Interviewer: How does a small helical protein hold on to a site that mixes aromatic and greasy side chains with charges of both signs? That is the problem posed by this TipAS antibiotic-recognition domain-containing protein from Actinomycetota.

The target sequence is: MTDSFDAADHEPEARQRWGDTDEYRESARRTAAYTKADWAQIGREADEINQSFLELMARGTPAGETTATVDRHRDHISKWFYECTPEIHAGLGQMYIEDARFTENIDKAGVGLARYMADAIAARYRD

The starting design, an 87-residue minibinder, is: MSKKEKAIKKLKELAEEYEEAFEEGDEEKVDELLDELFKVMDEIKDLIDDDDDDDEDDDDLLNIAIAAINHIAALLAFLFIRKLRKQ

Backbone model:
Amino acid sequence: MTDSFDAADHEPEARQRWGDTDEYRESARRTAAYTKADWAQIGREADEINQSFLELMARGTPAGETTATVDRHRDHISKWFYECTPEIHAGLGQMYIEDARFTENIDKAGVGLARYMADAIAARYRD
Amino acid sequence: MSKKEKAIKKLKELAEEYEEAFEEGDEEKVDELLDELFKVMDEIKDLIDDDDDDDEDDDDLLNIAIAAINHIAALLAFLFIRKLRKQ
Repeated sequence: MTDSFDAADHEPEARQRWGDTDEYRESARRTAAYTKADWAQIGREADEINQSFLELMARGTPAGETTATVDRHRDHISKWFYECTPEIHAGLGQMYIEDARFTENIDKAGVGLARYMADAIAARYRD
Repeated sequence: MSKKEKAIKKLKELAEEYEEAFEEGDEEKVDELLDELFKVMDEIKDLIDDDDDDDEDDDDLLNIAIAAINHIAALLAFLFIRKLRKQ
């Protein structure tokens, strides 16, 4: 007696292997070749971009009027890690304010910076 | 080994563990390692504020730590988008 008793035809909901994404594989390929000097340059460029956002904030520039600096932020990711699409870039901006660890880390450079960057990135891709 | 060298080594080890957990899709482990990475970032900042060593290499160490956190963020960003697309 073999009853197909509520047989869910399911493959195991296996853990997704995020290592198979094009973005991860490209980043892993690039970073395998990076030296200590490369990592220091990546950080220096990132800090310069953040300082540009802080200057815009200090001048009272509306977040929707920061296209050049937002594009530098996206281009920095594409330069060093993987081709950062507008969709991925928008997701990064949302993550900055949805994960308090990132918010707190970013705001150490200036109170409100994470929110300002998130708003600037969102405005860049508004339809 | 200096305190600064130990902190950078710890950062590298955590980043490697992060990438392994990321590859496997182990979201809980990725979250735990992210907490640890930010703690090490704070440790590096504290060591640089300490005036035991007055050289320019401190800026390089901070920049390396910034780069590591930014690399991690960039990896999470496309996962964040994949989750949004499923909803």

Designer: Its third helix makes most of the nonpolar contacts, while acidic residues on its second meet target R101 and K108. All structures and binding outcomes here are computed, not measured. Each mutant is compared with the template, the best design so far.

Interviewer: Take H71Y/I81V. Binder H71 hydrogen-bonds to target S27 and rests on W39 and F81, while binder I81 touches target E87 and G91. Would this mutant lose grip?

Designer: No, its predicted grip stays about the same, so the template stands. Y71 gives up the hydrogen bond, keeps both aromatic neighbours and reaches target T31. V81 touches only E87. Gains and losses may cancel.

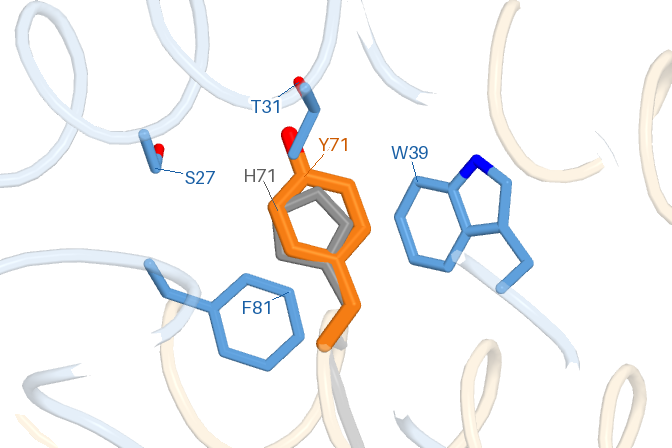
H71Y beside target S27, T31, W39 and F81, with the old side chain gray, the new one orange and the target's residues blue. Dashes in these pictures mark polar contacts in a single prediction; the text goes by what most predictions agree on, which may be fewer bonds.

Interviewer: In I64E/I66K, both isoleucines are on the third helix, I64 against target K36, W39 and A40, and I66 against G43. Would dropping this mutant mean missing a better binder?

Designer: Yes, keep it. It is predicted to bind better and becomes the template. E64 retains the same neighbours, and K66 forms a salt bridge with target D47. Charged side chains plausibly suit this partly charged patch, though neither substitution can take the credit alone.

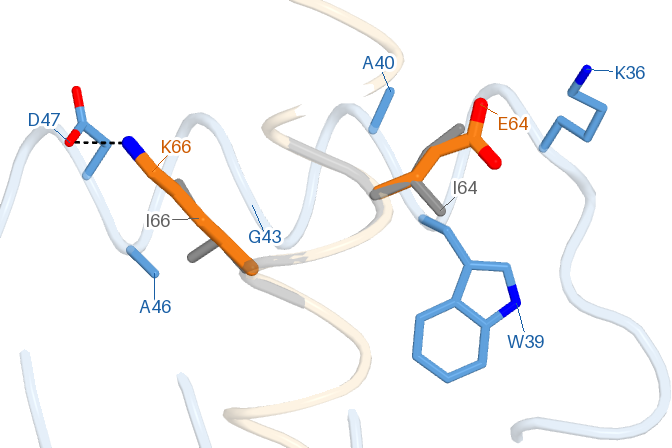
I64E/I66K with target K36, W39, A40, G43 and D47.

Interviewer: On the second helix, D31 makes a salt bridge and a backbone hydrogen bond with target R101, and F38 lies against R101, F102 and N105. Good or bad for binding: D31Q/F38E?

Designer: Very bad, by prediction. The mutant has no reliable bound arrangement, so I can't describe new contacts. It removes a charge pairing and replaces an aromatic ring with a carboxylate, and either could be responsible.

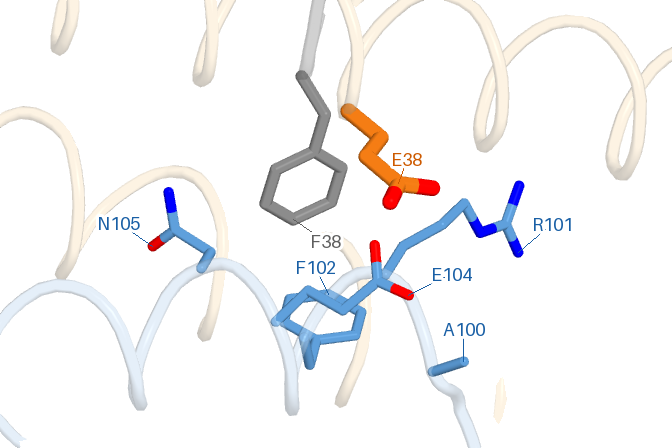
F38E laid onto the template's pose, near target R101, F102 and N105.

Interviewer: Binder E24, on the first helix, has no consistent partner, and F80, on the third, sits against target Q94, M95 and E98. What is the net effect of E24Q/F80Y?

Designer: Essentially none on predicted binding, and the template is unchanged. Q24 hydrogen-bonds to target R17, while Y80 adds contact with G91 and a hydrogen bond to E98. Such bonds may do little more than replace bonds to water.

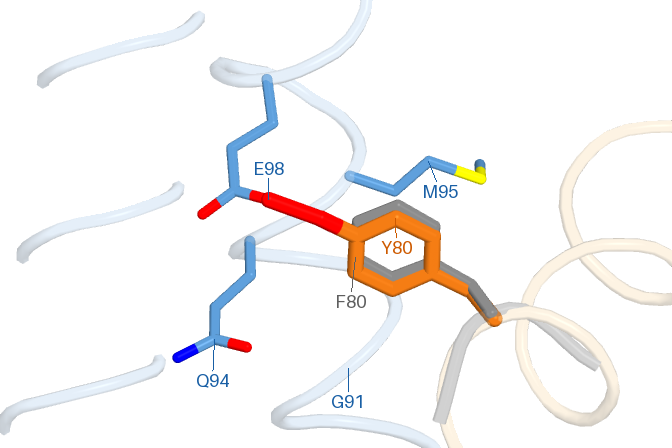
F80Y with target G91, Q94, M95 and E98.

Interviewer: Binder L75, midway along the third helix, leans on target Y24. Is L75F expected to enhance or reduce affinity?

Designer: It is expected to reduce it sharply. F75 still meets Y24, but the binder shifts. Despite some new contacts elsewhere, binder F22 leaves target Y24, and binder E23 loses its backbone hydrogen bond to target G19. I infer that the ring is too bulky for the space.

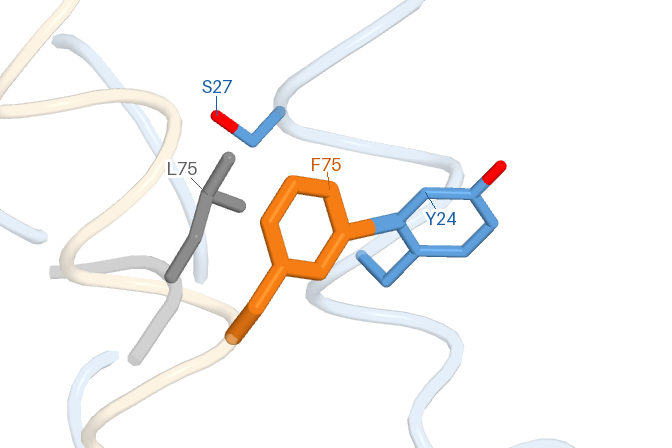
L75F beside target Y24 and S27.

Interviewer: One turn along, F78 touches target T21, E23 and I88. Would you call F78I a stronger or weaker binder?

Designer: Stronger in the predictions, so it is the new template. I78 keeps target T21 and E23 and trades I88 for Y82. A compact, branched side chain probably fits more easily beside the target loops carrying T21 and Y82.

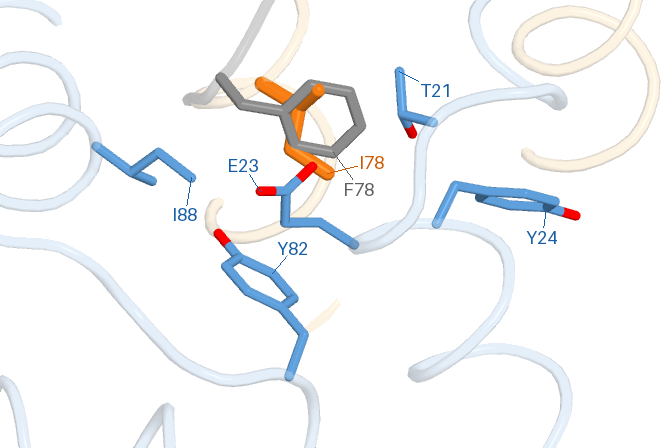
F78I among target T21, E23, Y24, Y82 and I88.

Interviewer: Binder K66 pairs with target D47, and R85, near the binder's end, pairs with target E87. Would K66R/R85K lose grip?

Designer: Yes, its modelled grip loosens a great deal. R66 keeps the D47 salt bridge and touches G43, but K85 finds no lasting partner. Hydrogen bonds from binder E23 to target G19 and binder K45 to target N105 also disappear. Arginine's reach may matter at 85, but the paired substitutions leave that uncertain.

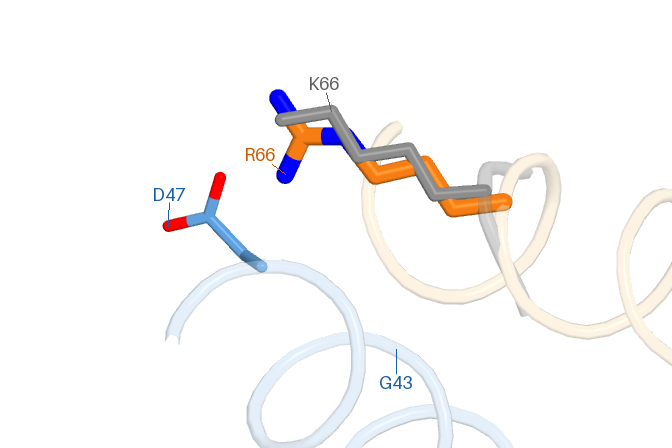
K66R with target G43 and D47.

Interviewer: Now K45Q/A68I. K45, on the second helix, hydrogen-bonds to target N105 and lies against the likewise positive K108. A68, on the third, only grazes target W39. If I drop this mutant, do I miss a better binder?

Designer: Yes, it is predicted to bind better, and both substitutions join the template. Q45 makes no persistent contact, while I68 settles against W39, and binder E64 lets go of target A40. Relief of charge repulsion, better coverage of the tryptophan, or both could explain the gain.

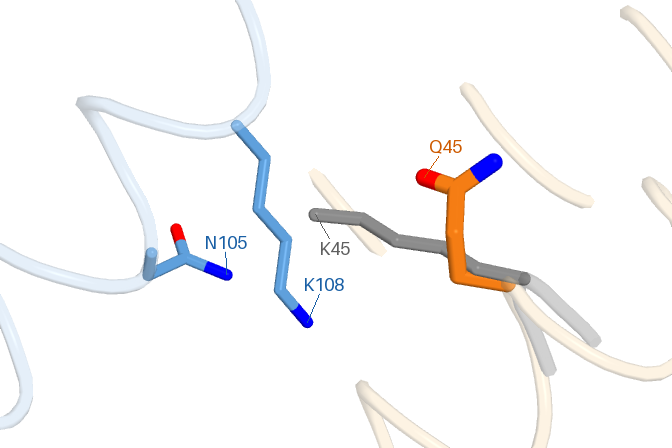
K45Q near target N105 and K108.

Interviewer: E27, on the second helix, touches target W18, and binder F80 now rests on target G91, Q94 and M95. Good or bad: E27Y/F80Y?

Designer: Neither, as predicted, so it isn't carried forward. Both tyrosines keep the old contacts and add a hydrogen bond, Y27 to target W18 and Y80 to target E98. Again, extra hydrogen bonds bring no evident reward.

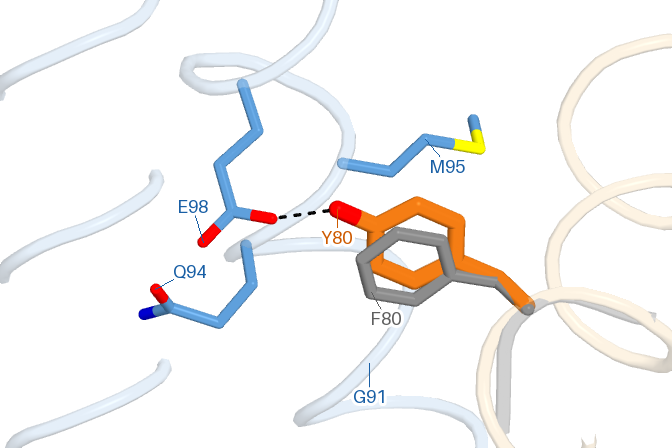
F80Y alongside target G91, Q94, M95 and E98.

Interviewer: D53 sits in a binder loop with no regular partner. Binder H71 bonds to target S27 and touches T31, W39 and F81. What is the net effect of D53E/H71Y?

Designer: No real change in computed binding, and the template stays. E53 remains unengaged, and Y71 keeps the packing without the S27 bond. Both mutants containing Y71 suggest that this bond is dispensable when a ring still fills the space.

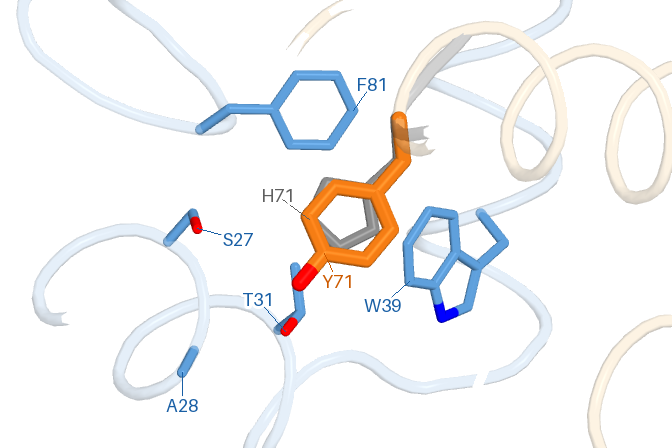
H71Y with target S27, T31, W39 and F81.

Interviewer: A73, on the third helix, touches target F102. Should A73V enhance or reduce affinity?

Designer: It is expected to do neither, so alanine stays. V73 still meets F102, and contacts appear between binder L34 and target F102, and binder I78 and target Y24. There seems to be room for valine, but little benefit.

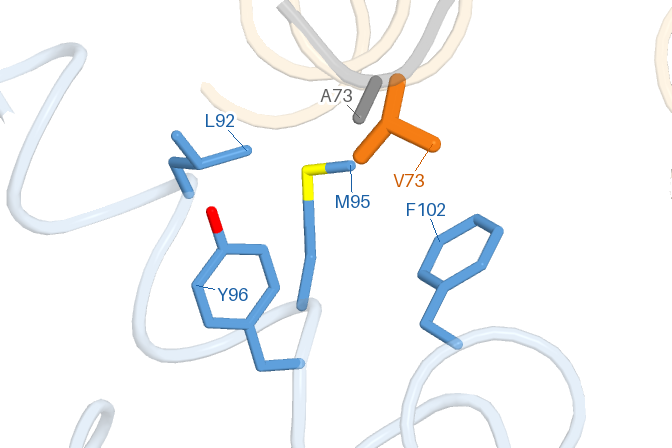
A73V near target L92, M95, Y96 and F102.

Interviewer: Its neighbour A74 rests on target Y82 and makes a backbone hydrogen bond to it. Is A74P stronger or weaker?

Designer: Much weaker, by prediction. P74 keeps both interactions and even reaches target I77, but binder E64 loses target K36, and binder I78 loses target T21. Proline has no amide hydrogen to sustain a helix, so it probably distorts the one carrying most of the interface.

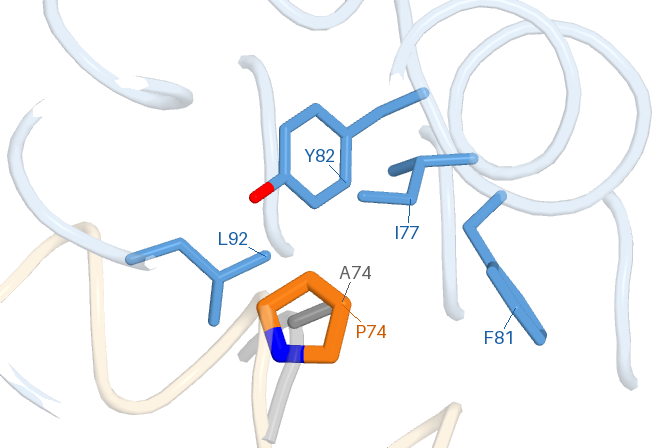
A74P among target I77, F81, Y82 and L92.

Interviewer: A15, on the binder's first helix, has no stable contact with the target. Would A15R lose grip?

Designer: No, the predicted grip is about the same, and the template holds. The arginine reaches target W39, but binder residues 64, 67, 68 and 71 already touch that ring, so another neighbour may add little.

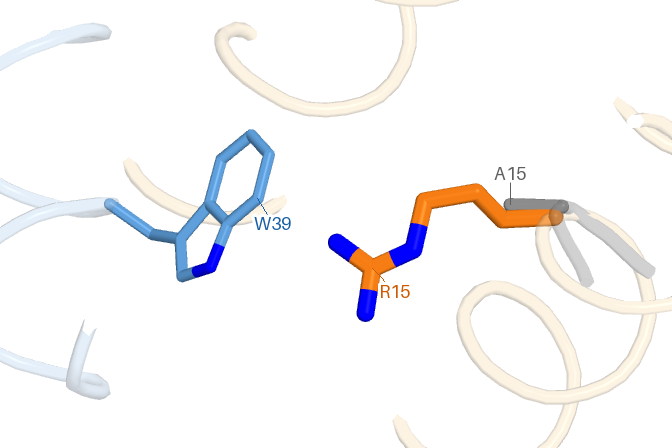
A15R beside target W39.

Interviewer: L34, on the second helix, lies against target R101, and binder I81 now touches target E87 and I88. Would dropping L34A/I81V cost me a better binder?

Designer: No, it is predicted to bind about the same and can be left out. A34 only brushes R101, while V81 keeps both neighbours. Neither position seems to need its full bulk.

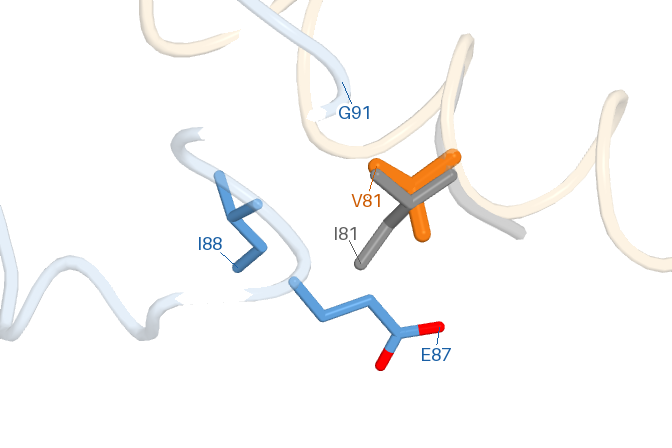
I81V with target E87, I88 and G91.

Interviewer: G25, in the binder's first loop, just skims target R15 and W18. Pair its substitution with one at I81, which rests on target E87 and I88. Good or bad: G25E/I81V?

Designer: Neither in the predictions, so the template remains. V81 keeps its contacts, and E25 lies against target R17 and W18, hydrogen-bonding to the W18 backbone. Binder R82 gains a bond to the target Q16 backbone, but binder E23 loses target G19. It looks like an even exchange.

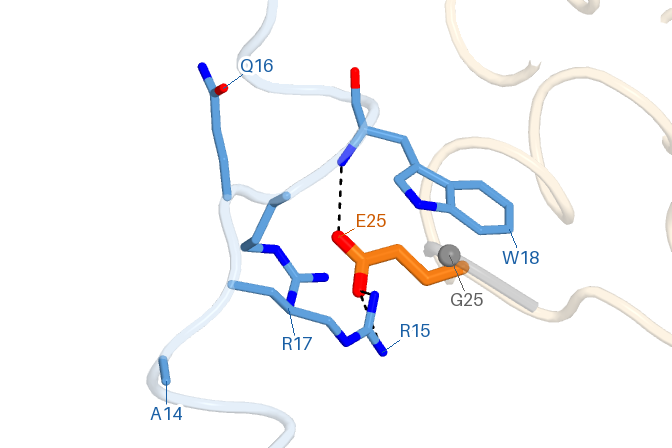
G25E near target R15, Q16, R17 and W18.

Interviewer: And the net effect of A15R/G25E, replacing the binder's unengaged alanine and that lightly touching glycine together?

Designer: No appreciable effect is predicted. Binder R15 reaches target W39, and E25 again engages target R17 and W18, this time near the negative target E11. Binder E23 again loses its bond to target G19, so that loss alone is unlikely to explain the steep declines with L75F and K66R/R85K.

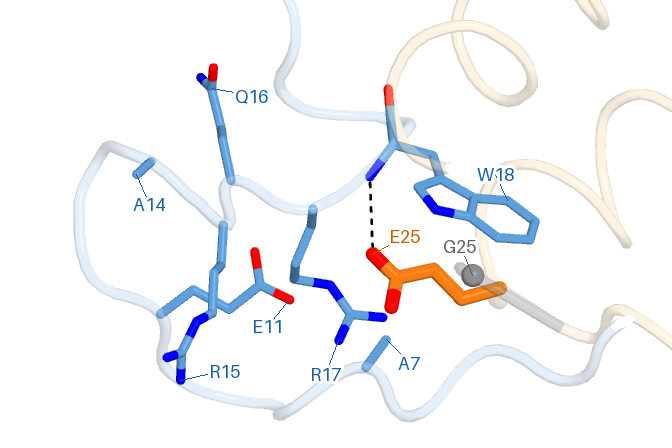
G25E with target E11, R15, R17 and W18.

Interviewer: Which design comes out best overall?

Designer: The one carrying K45Q/I64E/I66K/A68I/F78I. It is predicted to bind far better than the start, with a confidently modelled interface.

Its sequence is: MSKKEKAIKKLKELAEEYEEAFEEGDEEKVDELLDELFKVMDEIQDLIDDDDDDDEDDDDLLNEAKAIINHIAALLAILFIRKLRKQ

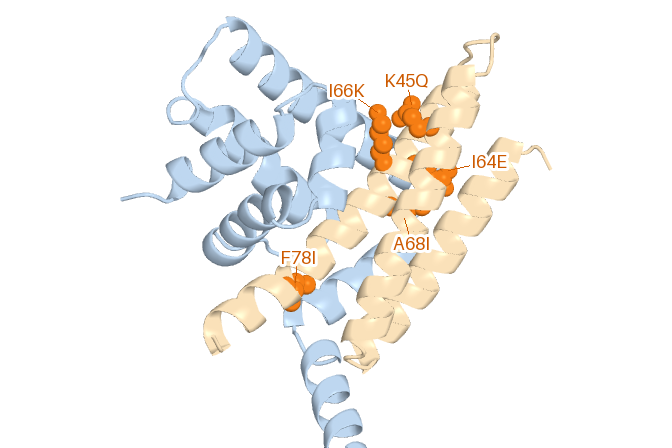
The whole final complex, with the target pale blue, the binder pale orange and side chains that differ from the start as orange spheres.

Interviewer: So what does this target want from a binder?

Designer: The predictions favor an unbroken third helix with closely fitted nonpolar side chains: alanine at 74 and isoleucine at 78 against target Y82, leucine at 75 against Y24, and a ring at 71 against W39 and F81. Binder L76, A77 and F80 cover the target surface around L92 and M95.

Around that core they favor complementary charges, with binder K66 facing target D47, R85 facing E87, and D31 facing R101, where F38 also packs. Glutamate at 64 helps in company with K66, as does neutral glutamine at 45, near target K108, in company with isoleucine at 68 on W39.

Positions 15, 25, 34, 73, 80 and 81 tolerate the substitutions tried, without clear gain. The predictions argue against proline at 74, phenylalanine at 75 or 78, giving up D31 and F38 together, and treating the lysine at 66 and arginine at 85 as interchangeable.